# Editing a minibinder against YloU

The target is the putative alkaline shock family protein YloU from Nonomuraea.

Target sequence: MTLPAHGVLIPAQRIPAEQRGRTRIEDRVVSSIALQAANEVEQVREVLHRRSPAARVDGDLTTIRVDVALDYPAPVRTIASEIRNHVARRVLELTGLEVAQVDVRVTSLEVRS

Starting minibinder: MSEEEAKREFRRLMRREKRLVRKGDYKEAAKVFQQIMELNEQAFGNPEGAEYSFNEKGELVLQ

In silico complex, binder last:
Amino acid sequence: MTLPAHGVLIPAQRIPAEQRGRTRIEDRVVSSIALQAANEVEQVREVLHRRSPAARVDGDLTTIRVDVALDYPAPVRTIASEIRNHVARRVLELTGLEVAQVDVRVTSLEVRS
Amino acid sequence: MSEEEAKREFRRLMRREKRLVRKGDYKEAAKVFQQIMELNEQAFGNPEGAEYSFNEKGELVLQ
């Protein structure tokens, strides 16, 4: 850990003052959990990694967006439901955060050649 | 339509959708992706025709 030399009073090790009552879990940690959970769902061909984080933790609200490629033909609503449920469950289990929304985007359906 | 004919049509539609996205024609890209989803649902027997939602870049959004 790097202590700030710039005169920040060190009321907590590395947590900003307005978060001192609670440890905040970073967006990129939640994103990593969400993307891994989505990848665990059967029939998901690929989970795409975007520059913007998949998860945003905003106070009490955690929202997640995952982009997936599926194999044609695919029961897309069933798979999307499984992704939403599994991602929300894994995030809750590993972080304690309740997920308000998981948006599943299907970027492609792909035919094996 | 046979399975092989469906796969050919699916590949054709996917190529067209990708071209439209590259050109930035997201409204037309979404229309093509809707056709792709209709073809996909015929294969899985989801005939109740729930319309799919697309974002401003023509990507399928499922909630």

Every structure and effect on binding described here is a computational prediction, not a measurement.

## 1. N46L

The edit N46L puts leucine in place of a binder loop asparagine that has no consistent contact with the target. Predicted binding is reduced, and the starting design remains the current lead. The variant cannot be placed reliably on YloU, so contacts offer no explanation. The loop may need asparagine's polarity or backbone preferences to hold its shape.

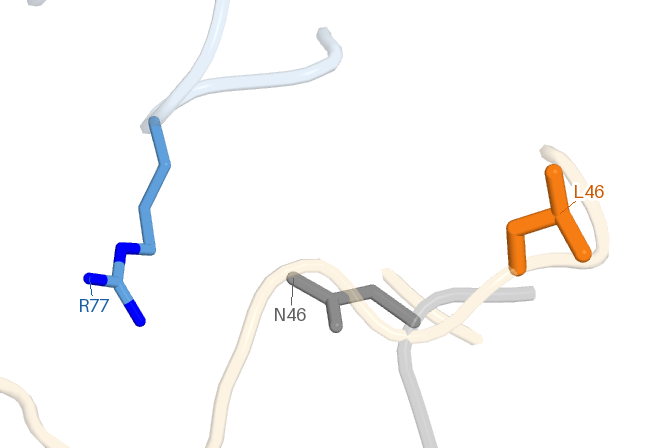
N46L near target R77, with the old side chain in gray, the new one in orange and the target in blue. Each close-up shows one of several predicted models, with close polar atoms joined by dashes; the text follows the consensus of the predictions, so the two can differ.

## 2. E17K

In the binder's first helix, E17K reverses the charge of a glutamate with no regular target partner. Predicted binding is greatly improved, and this variant becomes the current lead. K17 hydrogen-bonds to the backbone of target T107, while binder M14 gains packing against target L109. A likely reason is that lysine can donate a hydrogen bond to a backbone carbonyl on this target strand, which glutamate cannot.

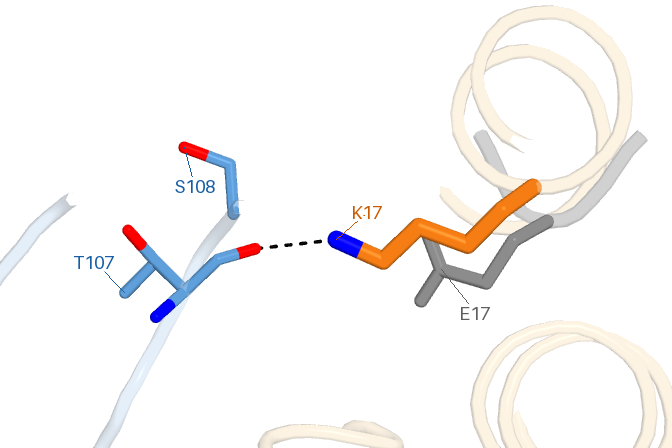
E17K with target T107 and S108.

## 3. F44V

Binder F44, in the second helix, rests against the target loop formed by P73, A74 and P75. The edit F44V shrinks it to valine. The calculation favors the change, which is carried forward. V44 touches the same loop residues, although binder Q63 loses its backbone hydrogen bond to target R84. A compact nonpolar group may fit this proline-rich surface more comfortably than an aromatic ring.

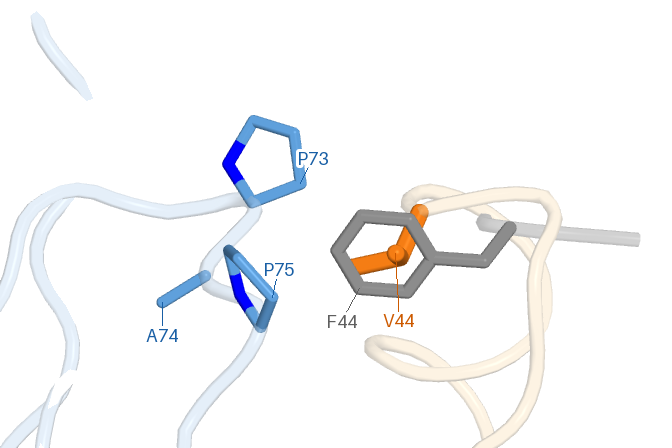
F44V beside target P73, A74 and P75.

## 4. Y52R

Y52R substitutes arginine for a binder loop tyrosine that, in the current lead, lies against target V76. The edit is predicted to be severely damaging and is dropped. R52 finds no lasting partner, and the return of the bond between binder Q63 and target R84 does not compensate. Lost aromatic packing probably contributes, as may the added positive charge near target R77.

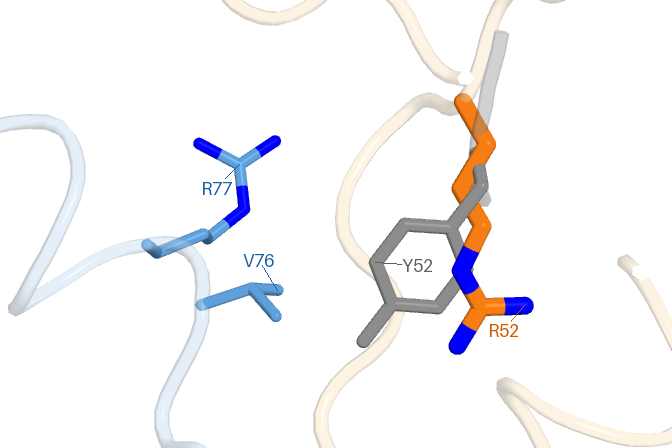
Y52R with target V76 and R77.

## 5. A50F

The binder's loop residue A50 only grazes target R77, and A50F gives it a large aromatic ring. Predicted binding is essentially unchanged, so alanine stays. F50 packs against R77, binder N40 gains packing with target A74, and binder Q63 again bonds to target R84. However, binder Y52 loses contact with target V76. The gains and the loss may cancel: a more crowded interface is not necessarily a better one.

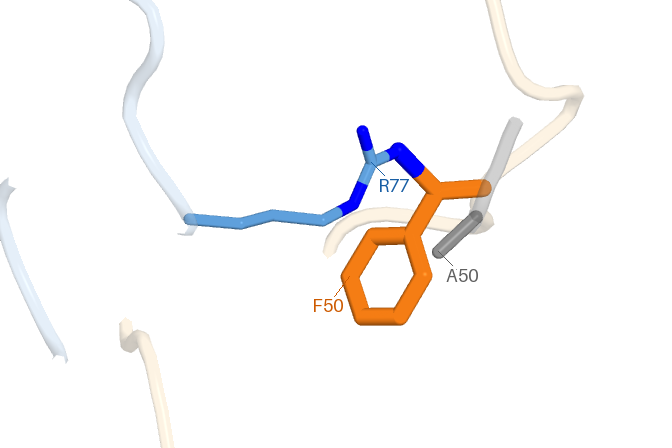
A50F next to target R77.

## 6. N55D

N55D places a negative charge on a binder loop residue that just brushes target R105. This is expected to enhance affinity, and the variant takes over as the current lead. D55 forms salt bridges with target R65 and R105. Binder E59 gives up its own bridge to R105, while binder K18 gains one to target E110. Aspartate plausibly suits the neighboring arginines, though the other rearranged pairs may share in the effect.

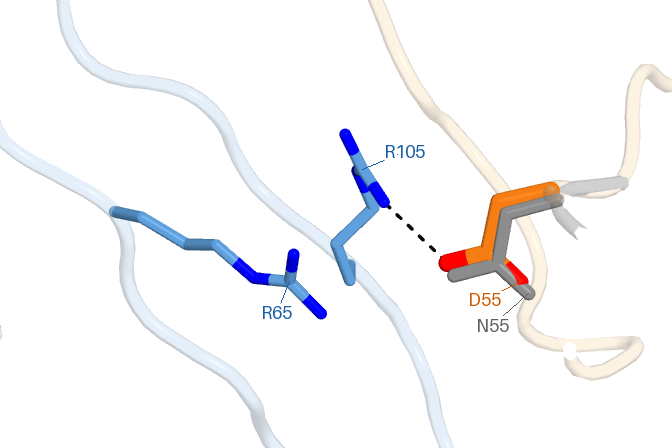
N55D with target R65 and R105.

## 7. K7E, F10W and N40D

This variant combines K7E and F10W in the binder's first helix with N40D in its second. K7 touches target V111, and F10 sits against target Y72, L109 and V111. N40 contacts Y72 and L109 too, and hydrogen-bonds to the backbone of target A74.

The calculation strongly disfavors the combination, and it is discarded. No dependable bound arrangement emerges. Tryptophan may be too bulky, or aspartate may bury a charge while removing a hydrogen-bond donor, but no single edit can be blamed.

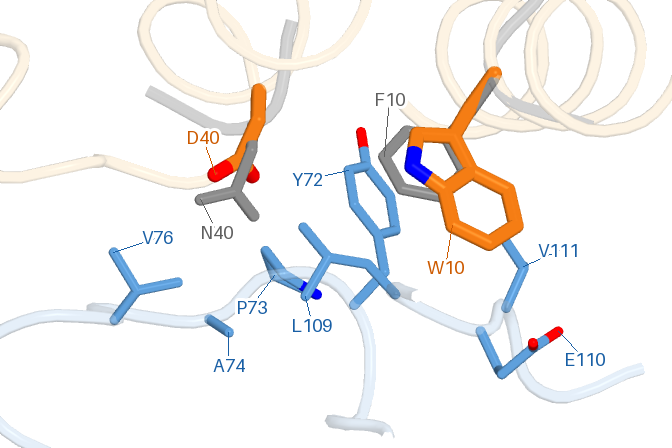
N40D and F10W overlaid on the earlier design's pose, with target Y72, P73, A74, V76, L109, E110 and V111.

## 8. K17L

Binder K17 hydrogen-bonds to the backbone of target T107, and K17L exchanges it for a nonpolar side chain. Predicted binding is sharply reduced, so lysine is retained. The variant's position on the target is too uncertain to assign contacts. Leucine generally suits helices, which suggests that the trouble lies in losing lysine's reach and charged, hydrogen-bonding tip.

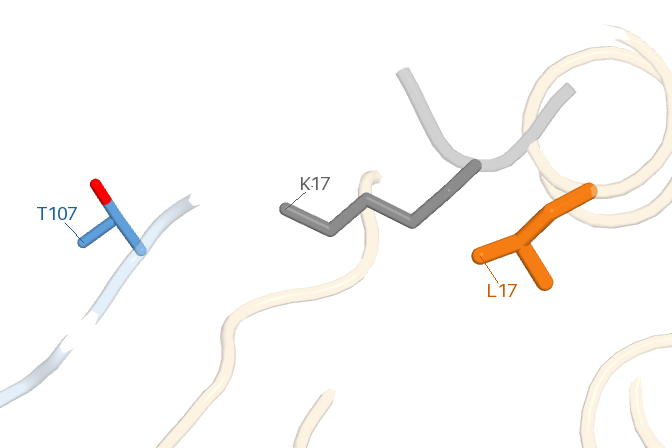
K17L near target T107.

## 9. K7E, A50E and S53K

Here K7E, A50E and S53K alter charge at three binder sites. K7 leans on target V111, A50 makes only glancing contact with target R77, and the loop residue S53 has no steady partner. Together the edits are predicted to boost binding, and all three enter the current lead.

E7 still touches V111, and K53 stays free of the target. E50 makes a salt bridge and a backbone hydrogen bond to R77, against which binder Y52 now packs. The bridge from binder K18 to target E110 disappears. Charge pairing with R77 is an attractive explanation, but this variant does not isolate it.

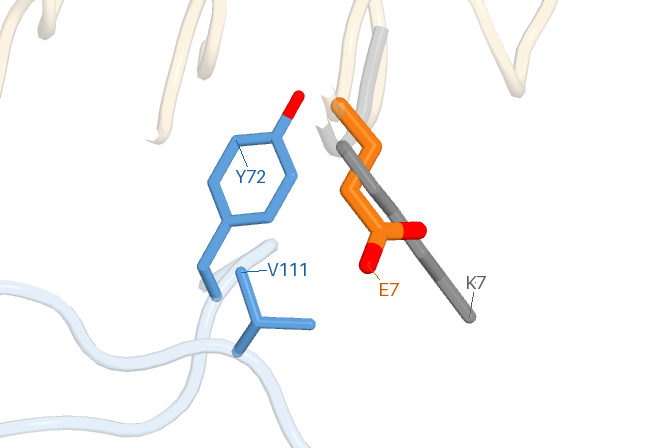
K7E with target Y72 and V111.

## 10. E7K, E50F and K53S

E7K and K53S restore two starting residues, while E50F replaces the glutamate bonded to target R77. Beforehand, binder E7 contacts target V111 and K53 has no regular contact. The set is expected to reduce affinity and is not kept.

K7 still meets V111, S53 remains unengaged, and F50 packs against R77 without glutamate's polar bonds. Binder E48 and Y52 stop packing on that arginine, and binder E59 loses its bridge to target R50, while binder K18 and N40 gain contacts. Weaker engagement of R77 is a reasonable inference, though the three positions again change together.

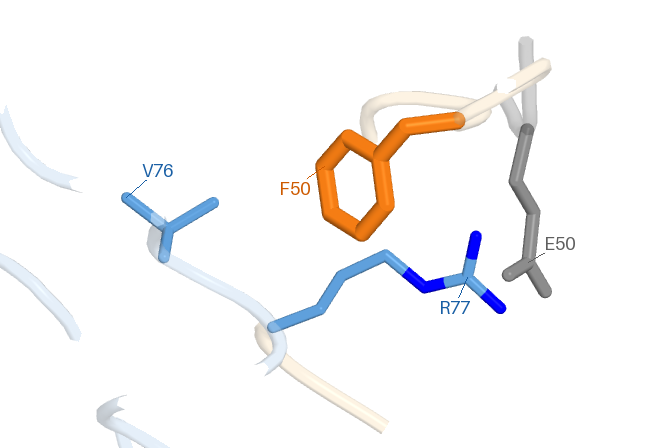
E50F beside target V76 and R77.

## 11. F33N

In the binder's second helix, F33 covers target V106 and T107. F33N makes this side chain small and polar. The edit is predicted to diminish binding, and phenylalanine stays. N33 has no persistent contact, binder M14 parts from target L109, and salt bridges to target R50 and R65 are lost. Binder E41 and Y52 gain polar bonds to target R77, but these apparently cannot replace a ring that seats the helix against the target strand.

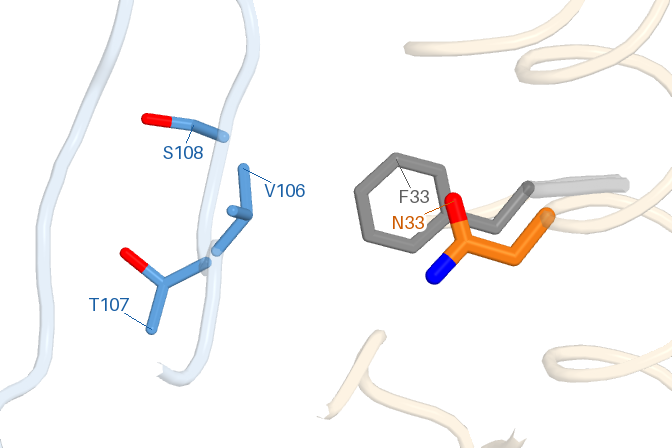
F33N with target V106, T107 and S108.

## 12. V44G

V44G removes the binder side chain that nestles against target P73, A74 and P75. The calculation disfavors it, leaving the current lead as it is. G44 makes no stable contact with that loop. Since valine outperforms both phenylalanine and glycine in the predictions, the site seems to prefer moderate nonpolar bulk. Glycine's flexibility may also loosen the helix.

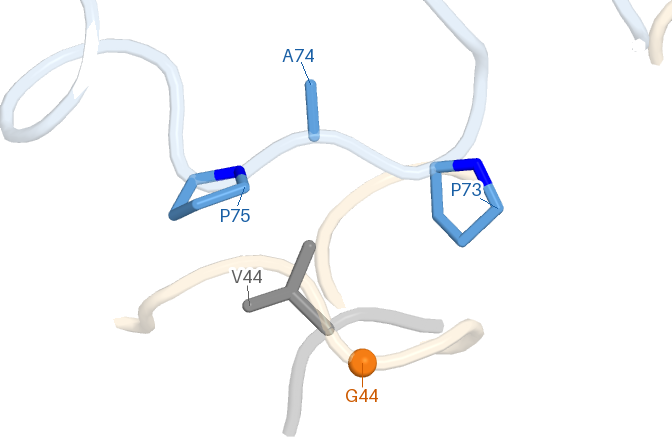
V44G alongside target P73, A74 and P75.

## 13. D55N

Binder D55 bridges to target R65 and R105, and D55N returns it to the neutral starting residue. The edit is predicted to be tolerated, with no clear change in binding, and the current lead keeps aspartate. N55 scarcely reaches R105, but binder E59 switches its salt bridge from R65 to R105. Binder E48 and L62 also lose contacts. Compensation by E59 may soften the loss, and the earlier advantage of aspartate appears to depend on the surrounding sequence.

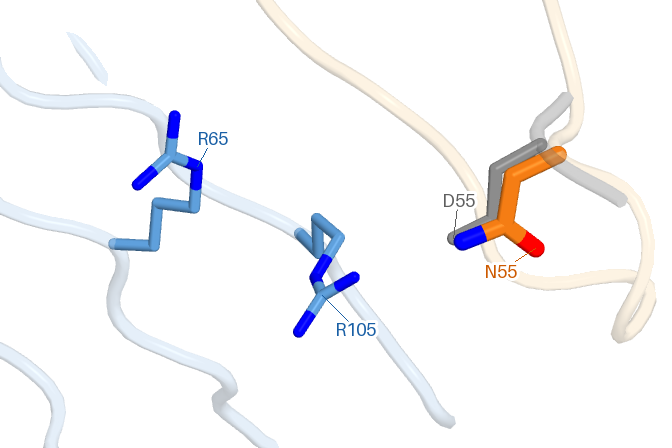
D55N with target R65 and R105.

## 14. K17E

K17E puts glutamate back where the binder's lysine bonds to the backbone of target T107. Predicted binding is reduced, and the edit is set aside. E17 has no steady partner, and packing is lost between binder M14 and target L109 and between binder E48 and target R77. This largely mirrors variant 2, supporting the idea that lysine's hydrogen bond helps position the first helix.

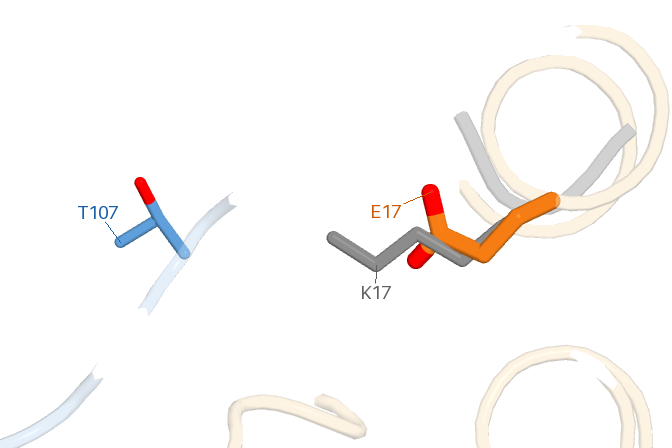
K17E near target T107.

## 15. Q63V

The binder's C-terminal Q63 makes a backbone hydrogen bond to target R84. Q63V gives it a branched, nonpolar side chain. This is predicted to be damaging, so glutamine remains. V63 preserves the bond, and binder L62 gains packing with target R77 and V104, but binder E50 loses its backbone hydrogen bond to R77. These mixed changes do not clearly explain the result.

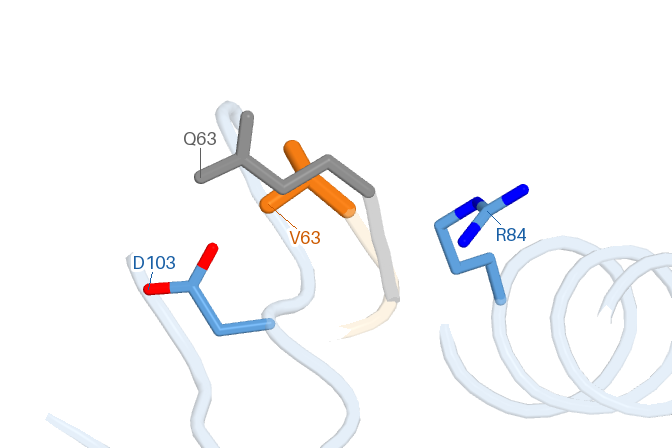
Q63V with target R84 and D103.

## 16. D55Q

D55Q introduces a longer, neutral side chain in place of the binder aspartate paired with target R65 and R105. It is expected to reduce affinity substantially and is not adopted. Q55 hydrogen-bonds to R105, and binder E59 again moves its bridge from R65 to R105. Lost charge alone cannot be the reason, because neutral asparagine is tolerated. Glutamine's extra length may fit poorly between the loop and the arginines.

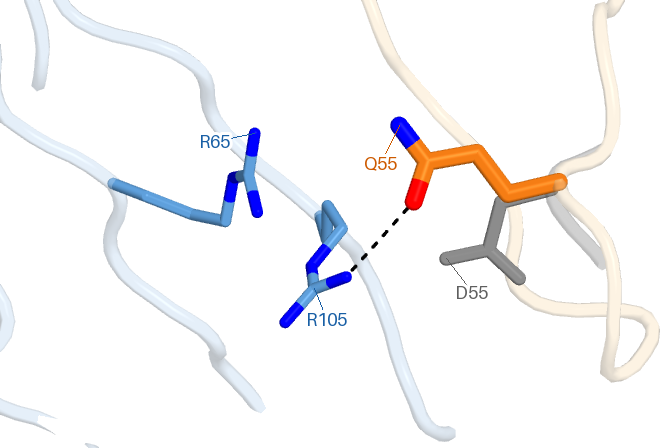
D55Q beside target R65 and R105.

## The resulting design

The best design is variant 9, which carries K7E, E17K, F44V, A50E, S53K and N55D. Its predicted binding is greatly improved over the start, and its interface is modelled with confidence.

Final sequence: MSEEEAEREFRRLMRRKKRLVRKGDYKEAAKVFQQIMELNEQAVGNPEGEEYKFDEKGELVLQ

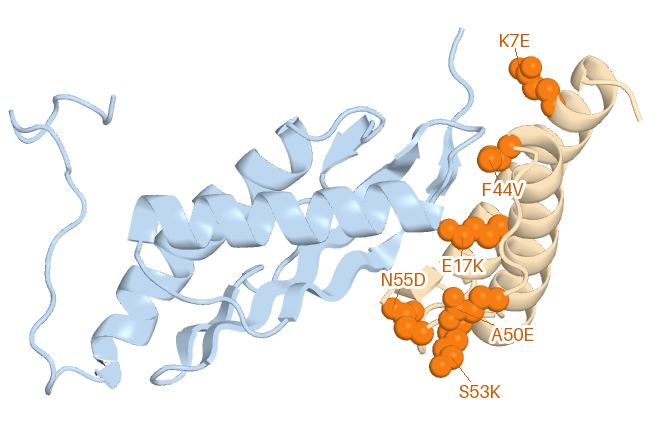
The final complex, with YloU in pale blue, the binder in pale orange and side chains that differ from the start as orange spheres.

## What YloU wants from a binder

The predictions favor nonpolar packing bordered by well-placed polar groups. Binder F10, M14, F33 and M37 cover a surface that includes target Y72, V76, V106, L109 and V111, and binder N40 bonds to the backbone of target A74. Binder L60 and L62 pair backbone to backbone with target V106 and V104. Of these positions, only 33 is tested alone, and there the aromatic ring is preferred to asparagine.

The best-supported preference is lysine at binder position 17, within reach of the target T107 backbone. Position 44 favors a compact hydrophobic residue such as valine, while tyrosine at 52 and glutamine at 63 are worth keeping. Acidic binder residues at 48, 50, 55 and 59 complement target R77, R65, R105 and R50, although the benefit of E50 is never isolated and asparagine serves about as well at 55 in the final sequence.

The calculations argue against glutamate or leucine at binder position 17, glycine at 44, leucine at 46, arginine at 52, glutamine at 55 and valine at 63. F10W and N40D, tried only together and with K7E, also call for caution.